# Designing a minibinder against a Halobacteriales peroxiredoxin

The target is a peroxiredoxin from unclassified Halobacteriales, one of a family of enzymes that reduce peroxides.

Target sequence: MISEGDTIPSVTQPLVGEEIAPVSVRSLSDGPLVLAFFPGAFTSVCTHEMASLDERHDELIPAGGRLVGVSVDAPFALRAFRDELELSFALLSDSTRELVRACELTTDHEAVGVDEIAQRAVVVADSTGTVSYVDVVAPSTEPDYDALLAAVAATN

The site spans three stretches of the target: the helical region from Ser44 to Arg56, a helix end and loop from Glu84 to Ser88, and a loop leading into a helix from Val137 to Asp146.

Starting binder, 68 residues: SRYGLGGRPPADATAEEYDAASLVLIQVKRLRRAGVSLPEIARQLYAYFDRNYPDMPELRAAVDDVLR

The binder meets this site with its N-terminal loop and first helix. Every structure and outcome here is a computed prediction, and binding has not been measured. Each trial mutates the best binder so far, called the template, and is compared with it.

## 1. Arg30 to Tyr

What happens when Arg30, on the binder's first helix, becomes Tyr?

Result: The variant comes out behind in the prediction. Arg30 forms salt bridges with target Glu84 and Glu86 and hydrogen bonds to the Glu84 backbone. The variant has no reliable pose, but a neutral ring cannot supply that charge pairing, which may explain the loss.

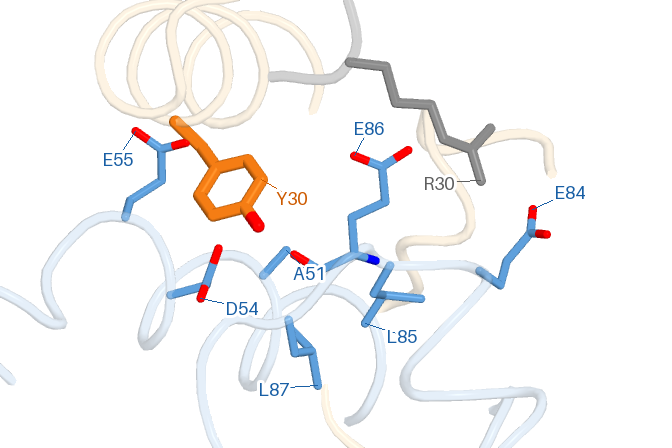
Arg30 to Tyr, overlaid on the template's pose, with the old side chain gray, the new one orange and target residues, including Glu84 and Glu86, blue. Each close-up shows one of several predicted models, with close polar atoms joined by dashes; the text goes by what most predictions agree on, which may be fewer bonds.

## 2. Arg30 to Asn

How does a small polar Asn fare in place of Arg30?

Result: This variant is expected to be a weaker binder, and its placement is uncertain. Asn can hydrogen bond but is short and uncharged. Two dissimilar replacements now suggest that this acidic patch prefers arginine's reach and charge.

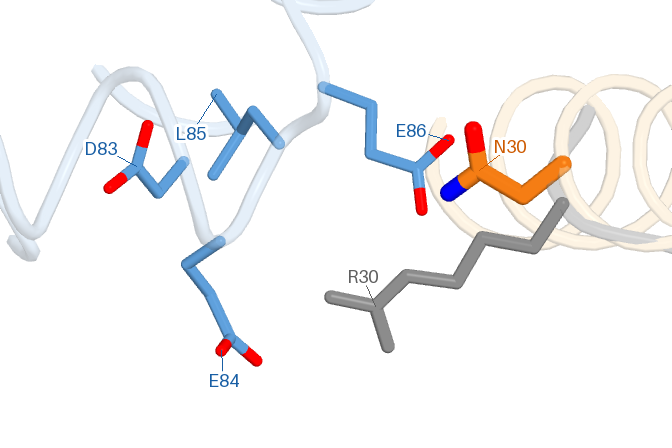
Arg30 to Asn on the template's pose, near target Glu84 and Glu86.

## 3. Arg8 to Gln and Ala15 to Val

What if loop residue Arg8 becomes Gln while helix residue Ala15 becomes Val?

Result: The pair is computed to be unfavorable. Arg8 hydrogen bonds to the backbone of target Glu142 and Pro143, whereas Ala15 only grazes target Ser44. The shorter Gln might miss those bonds, but no dependable pose emerges and the two effects cannot be separated.

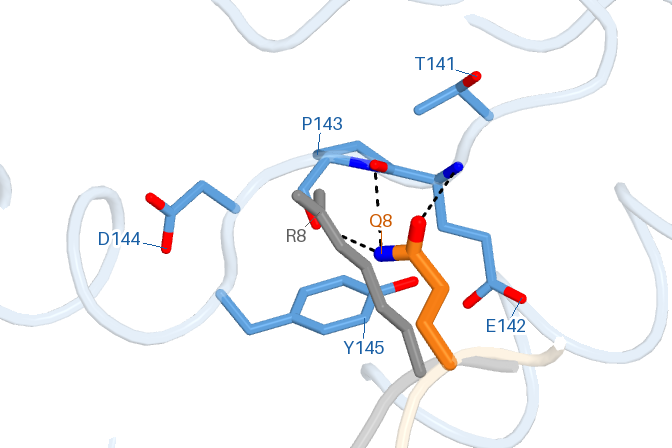
Arg8 to Gln beside target Glu142, Pro143 and Asp144.

## 4. Ile26 to Ser and Arg30 to Lys

What follows from changing Ile26 to Ser and, one helical turn along, Arg30 to Lys?

Result: The variant is inferior by the score and cannot be placed with confidence. Ile26 rests against target Leu85, a hydrophobic contact for which Ser is poorly suited. Lys keeps the charge of Arg30 but lacks its broad hydrogen-bonding group. Either change could be responsible.

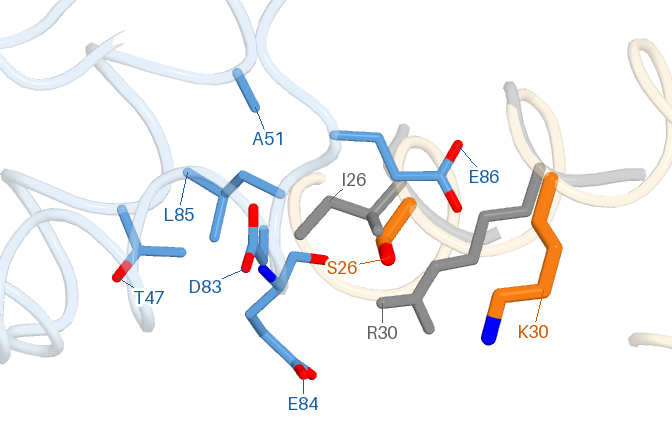
Ile26 to Ser and Arg30 to Lys on the template's pose, near target Glu84, Leu85 and Glu86.

## 5. Asp19 to Gln and Arg33 to Val

How does the first helix respond to Asp19 to Gln together with Arg33 to Val?

Result: Weaker binding is expected. Asp19 hydrogen bonds to target Ser44, and Arg33 engages both the charge and backbone of target Glu86. A Val side chain can do neither job, and Gln may fit Ser44 less well, though no clear pose tests either idea.

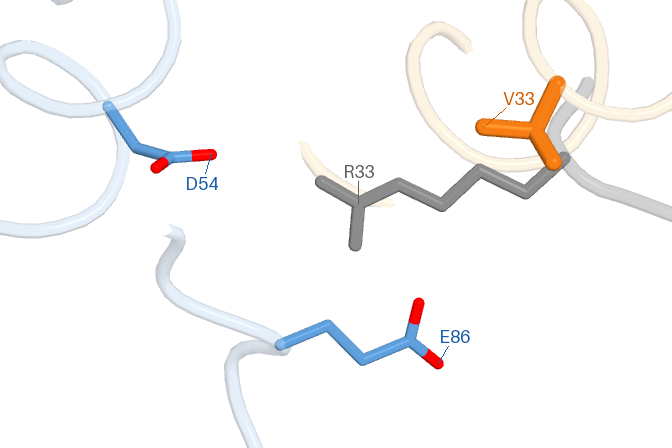
Arg33 to Val with target Asp54 and Glu86.

## 6. Ile26 to Pro and Arg30 to Tyr

What does Ile26 to Pro do in combination with Arg30 to Tyr?

Result: The combination falls behind in the prediction, with no trustworthy pose. Tyr again removes the charge facing target Glu84 and Glu86. Pro replaces the side chain touching target Leu85 and may also distort the helix.

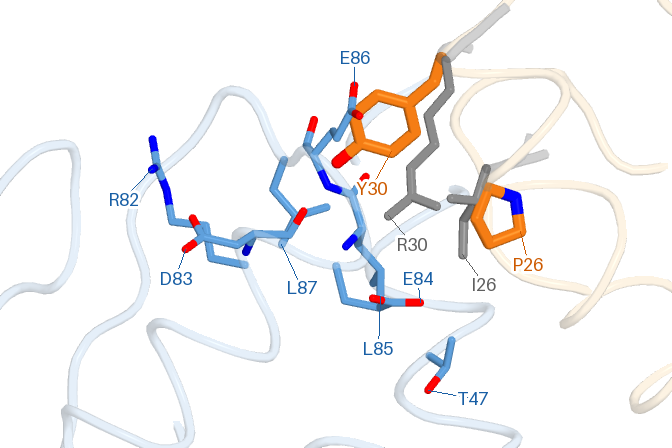
Ile26 to Pro and Arg30 to Tyr on the template's pose, by target Glu84, Leu85 and Glu86.

## 7. Lys29 to Arg

Does exchanging the helix's Lys29 for Arg make a difference?

Result: The two are about level by the score, so the starting design remains the template. Arg keeps the salt bridge to target Asp54 and adds one to Glu55, but gives up contact with target Glu86. Binder Arg30 also loses its bridge to Glu86, so gains and losses plausibly cancel.

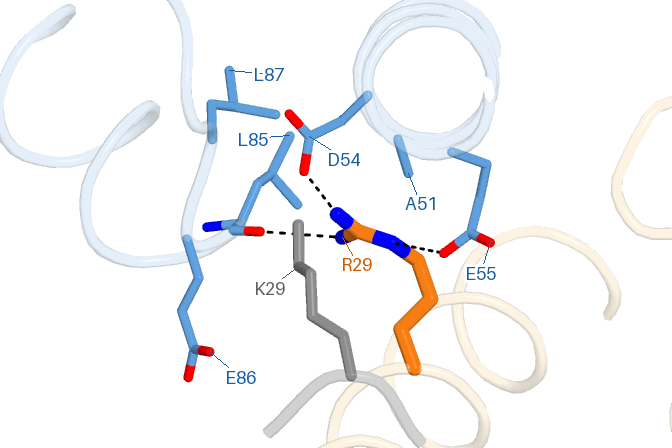
Lys29 to Arg among target Asp54, Glu55, Leu85 and Glu86.

## 8. Arg33 to Met

What happens when Arg33 alone becomes Met?

Result: The mutation is computed to be unfavorable, and the pose becomes uncertain. Met is long and flexible but cannot reproduce arginine's salt bridge and hydrogen bond to target Glu86. Length alone therefore seems insufficient here.

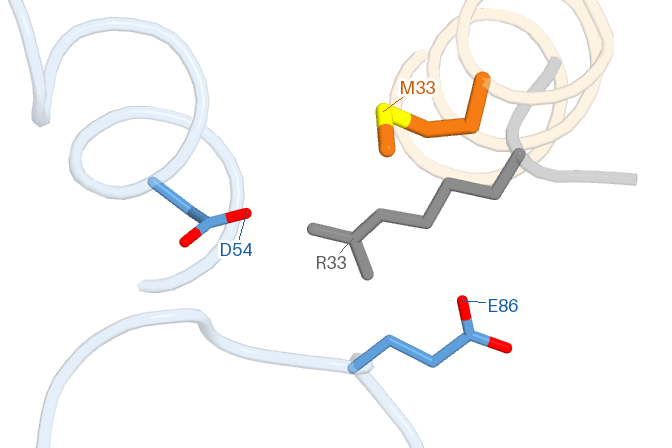
Arg33 to Met near target Asp54 and Glu86.

## 9. Gly7 to Asp

How does the binder's loop take Gly7 to Asp?

Result: A weaker binder is predicted. Gly7 only brushes target His48 and Arg56. Asp might in principle pair with that arginine, but the variant has no convincing placement. Contacts leave this unexplained; the loop may need glycine's conformational freedom.

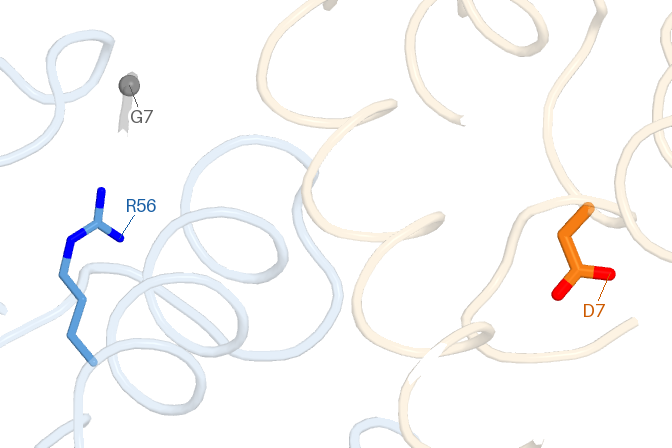
Gly7 to Asp on the template's pose, beside target Arg56.

## 10. Pro9 to Leu and Arg51 to Glu

What comes of Pro9 to Leu in the loop, with Arg51 to Glu in the second helix?

Result: The pair comes out ahead in the prediction, and both mutations enter the template. Leu9 keeps proline's packing against target His48 and adds a backbone hydrogen bond to target Glu142, perhaps because Leu has the backbone NH that Pro lacks. Binder Arg8 also gains contact with target Asp144. Binder position 51 makes no lasting target contact in either form, although its contribution is not isolated.

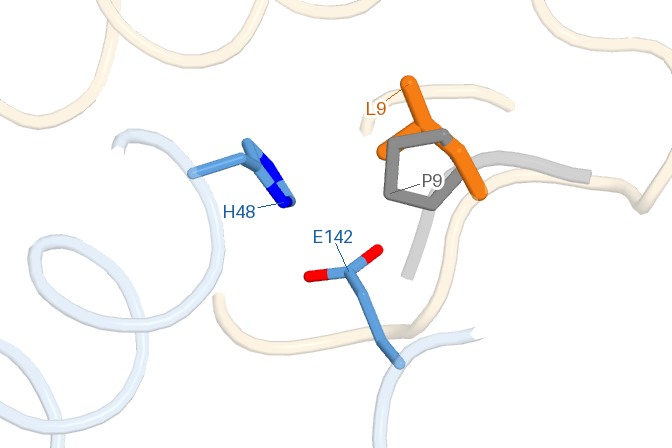
Pro9 to Leu with target His48 and Glu142.

## 11. Arg8 to Glu and Ala21 to Tyr

What if Arg8 becomes Glu while Ala21, on the first helix, becomes Tyr?

Result: This variant is expected to be a far weaker binder and lacks a reliable pose. Arg8 lies along target Glu142 to Tyr145, so Glu would bring negative charge toward Glu142 and Asp144. Repulsion is plausible, but the change at Ala21, which scarcely reaches target His48, could also contribute.

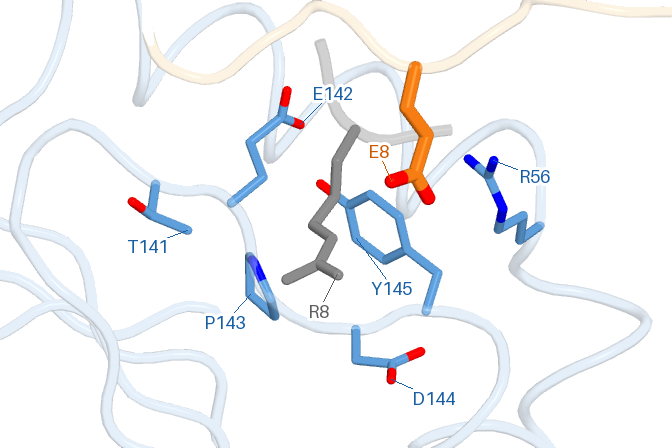
Arg8 to Glu alongside target Glu142, Pro143, Asp144 and Tyr145.

## 12. Gly6 to Ala and Leu25 to Trp

How do two enlargements fare, Gly6 to Ala in the loop and Leu25 to Trp in the helix?

Result: Together they are greatly inferior by the score, and the pose is unresolved. Leu25 sits against target Ala51 and Ser52, where Trp may be too bulky. Gly6 lightly touches target Ser52, Arg56 and Tyr145, and Ala could alter the loop there.

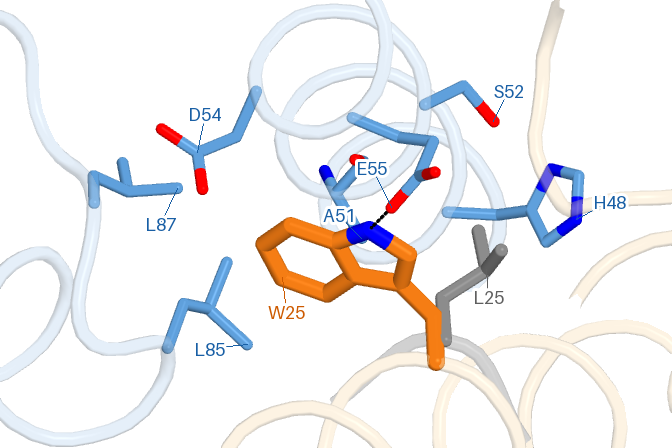
Leu25 to Trp near target His48, Ala51 and Ser52.

## 13. Leu5 to Pro

What is the effect of Leu5 to Pro, near the start of the loop?

Result: The mutation is computed to be favorable and joins the template. Leu5 leans on target Glu55, while Pro5 has no persistent target contact. The gains appear nearby: binder Tyr3 packs against and hydrogen bonds to target His48, and binder Gly6 bonds backbone to backbone with target Tyr145. Proline's restricted geometry may shape the loop, outweighing contacts lost by binder Leu25 and Arg33.

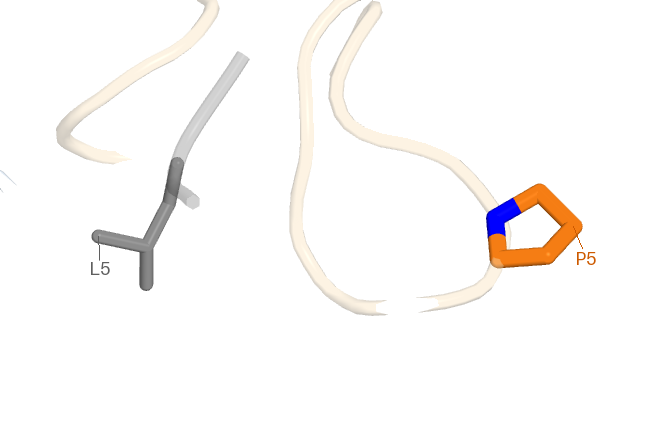
Leu5 to Pro, with the old binder laid onto the new pose and no target residue close enough to draw.

## 14. Gly6 to Ala

With Pro5 in place, what does Gly6 to Ala do alone?

Result: It comes out behind in the prediction. Gly6 makes backbone hydrogen bonds with target Tyr145 and Asp146. Ala keeps the first and gains packing against target Asp144, but loses the second. Its methyl group may hinder the close approach of the two backbones.

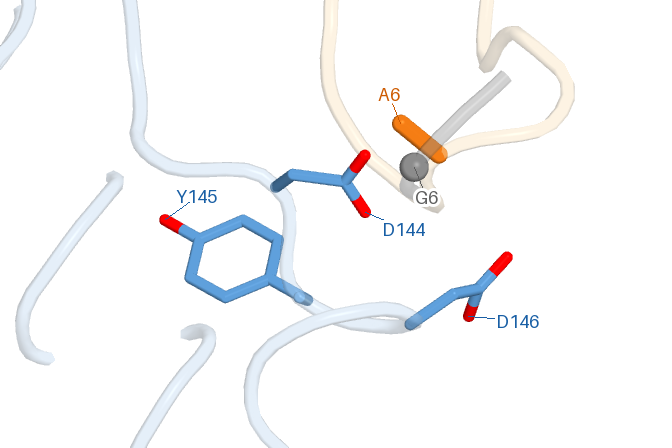
Gly6 to Ala beside target Asp144, Tyr145 and Asp146.

## 15. Leu9 to Ser

What happens when the loop's Leu9 becomes Ser?

Result: Much weaker binding is expected, with no dependable pose. Leu9 packs against target His48, as Pro did. Ser has a backbone NH just as Leu does, so the loss points to a need for nonpolar bulk against that histidine.

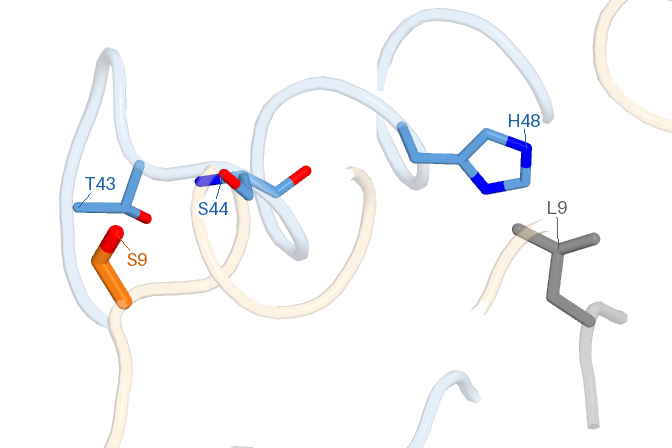
Leu9 to Ser on the template's pose, near target Thr43, Ser44 and His48.

## 16. Gly6 to Ala and Glu51 to Arg

How does Gly6 to Ala fare alongside Glu51 to Arg, which restores the binder's original residue?

Result: The pair is inferior by the score. Ala6 touches target Asp144 but has neither of glycine's backbone bonds to target Tyr145 and Asp146. Arg51 makes no stable target contact, and since Ala6 is unfavorable alone, the reversal's effect remains unclear.

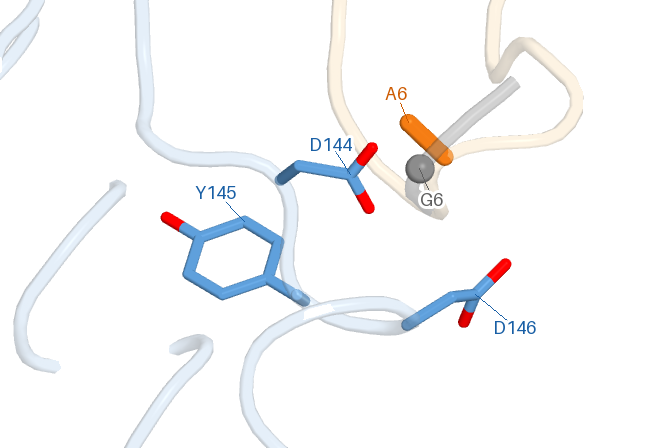
Gly6 to Ala with target Asp144, Tyr145 and Asp146.

## 17. Ala21 to Tyr

What does Ala21 to Tyr do on its own?

Result: The variant is expected to be a stronger binder and becomes the template. Tyr, like Ala, only skims target His48, so contacts do not explain the gain. The outcome suggests that Arg8 to Glu drove the loss in trial 11, although that template lacked Pro5.

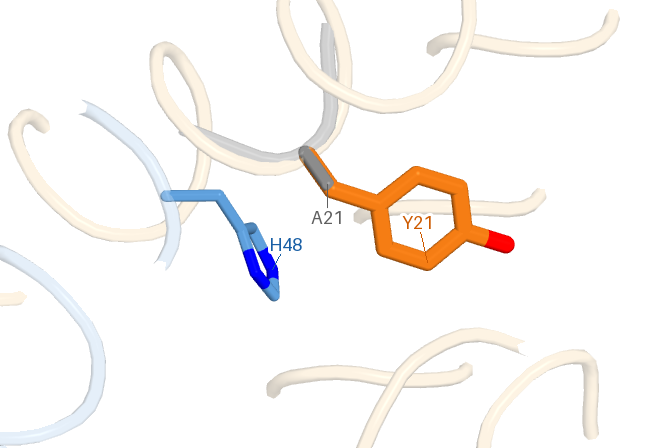
Ala21 to Tyr near target His48.

## 18. Ala15 to Ser and Ser22 to Thr

What follows from Ala15 to Ser and Ser22 to Thr, both on the first helix?

Result: The prediction is essentially unchanged, and neither mutation is kept. Binder position 15 still hardly meets target Ser44. Thr22 retains the hydrogen bond to the backbone of target His48 and adds packing against Thr47 and His48. Binder Arg33, however, loses its salt bridge to target Asp54, which may offset that gain.

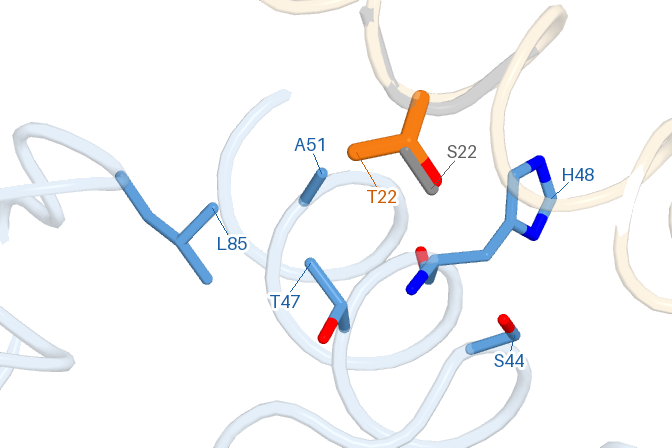
Ser22 to Thr among target Ser44, Thr47, His48 and Ala51.

## The final design and what the target wants

The best design is the template from trial 17, carrying Leu5 to Pro, Pro9 to Leu, Ala21 to Tyr and Arg51 to Glu. It comes out far ahead of the start, with a confidently predicted interface.

Final sequence: SRYGPGGRLPADATAEEYDAYSLVLIQVKRLRRAGVSLPEIARQLYAYFDENYPDMPELRAAVDDVLR

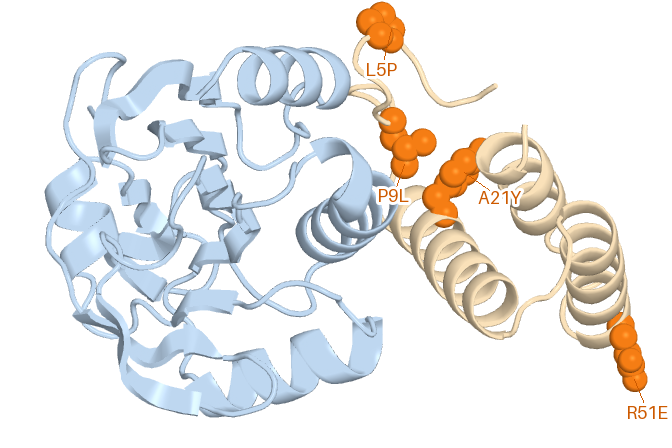
The whole final complex, with the target pale blue, the binder pale orange and side chains that differ from the start as orange spheres.

In the binder's loop, the predictions favor Pro5, apparently for shape, followed by glycines at 6 and 7, whose backbones bond to target Tyr145, Asp146 and Arg56. They favor a long, positive Arg8 along target Glu142 to Tyr145, and a hydrophobic Leu9 against target His48. Binder Tyr3 and Tyr18 also meet that histidine, but are untested.

On the first helix, the favored design places aliphatic Leu25 and Ile26 against target Ala51 and Leu85, and small polar groups at 19 and 22 toward target Ser44 and His48. Positive side chains at 29, 30 and 33 face target Asp54 and Glu86, with Lys or Arg serving at 29. Binder Tyr21 is preferred to Ala for no evident reason.

The predictions discourage neutralizing binder Arg30 or Arg33, adding side chains at Gly6 or Gly7, and making position 9 small and polar. Negative charge at 8, great bulk at 25, and Ser or Pro at 26 also look unfavorable, though that evidence comes only from paired mutations.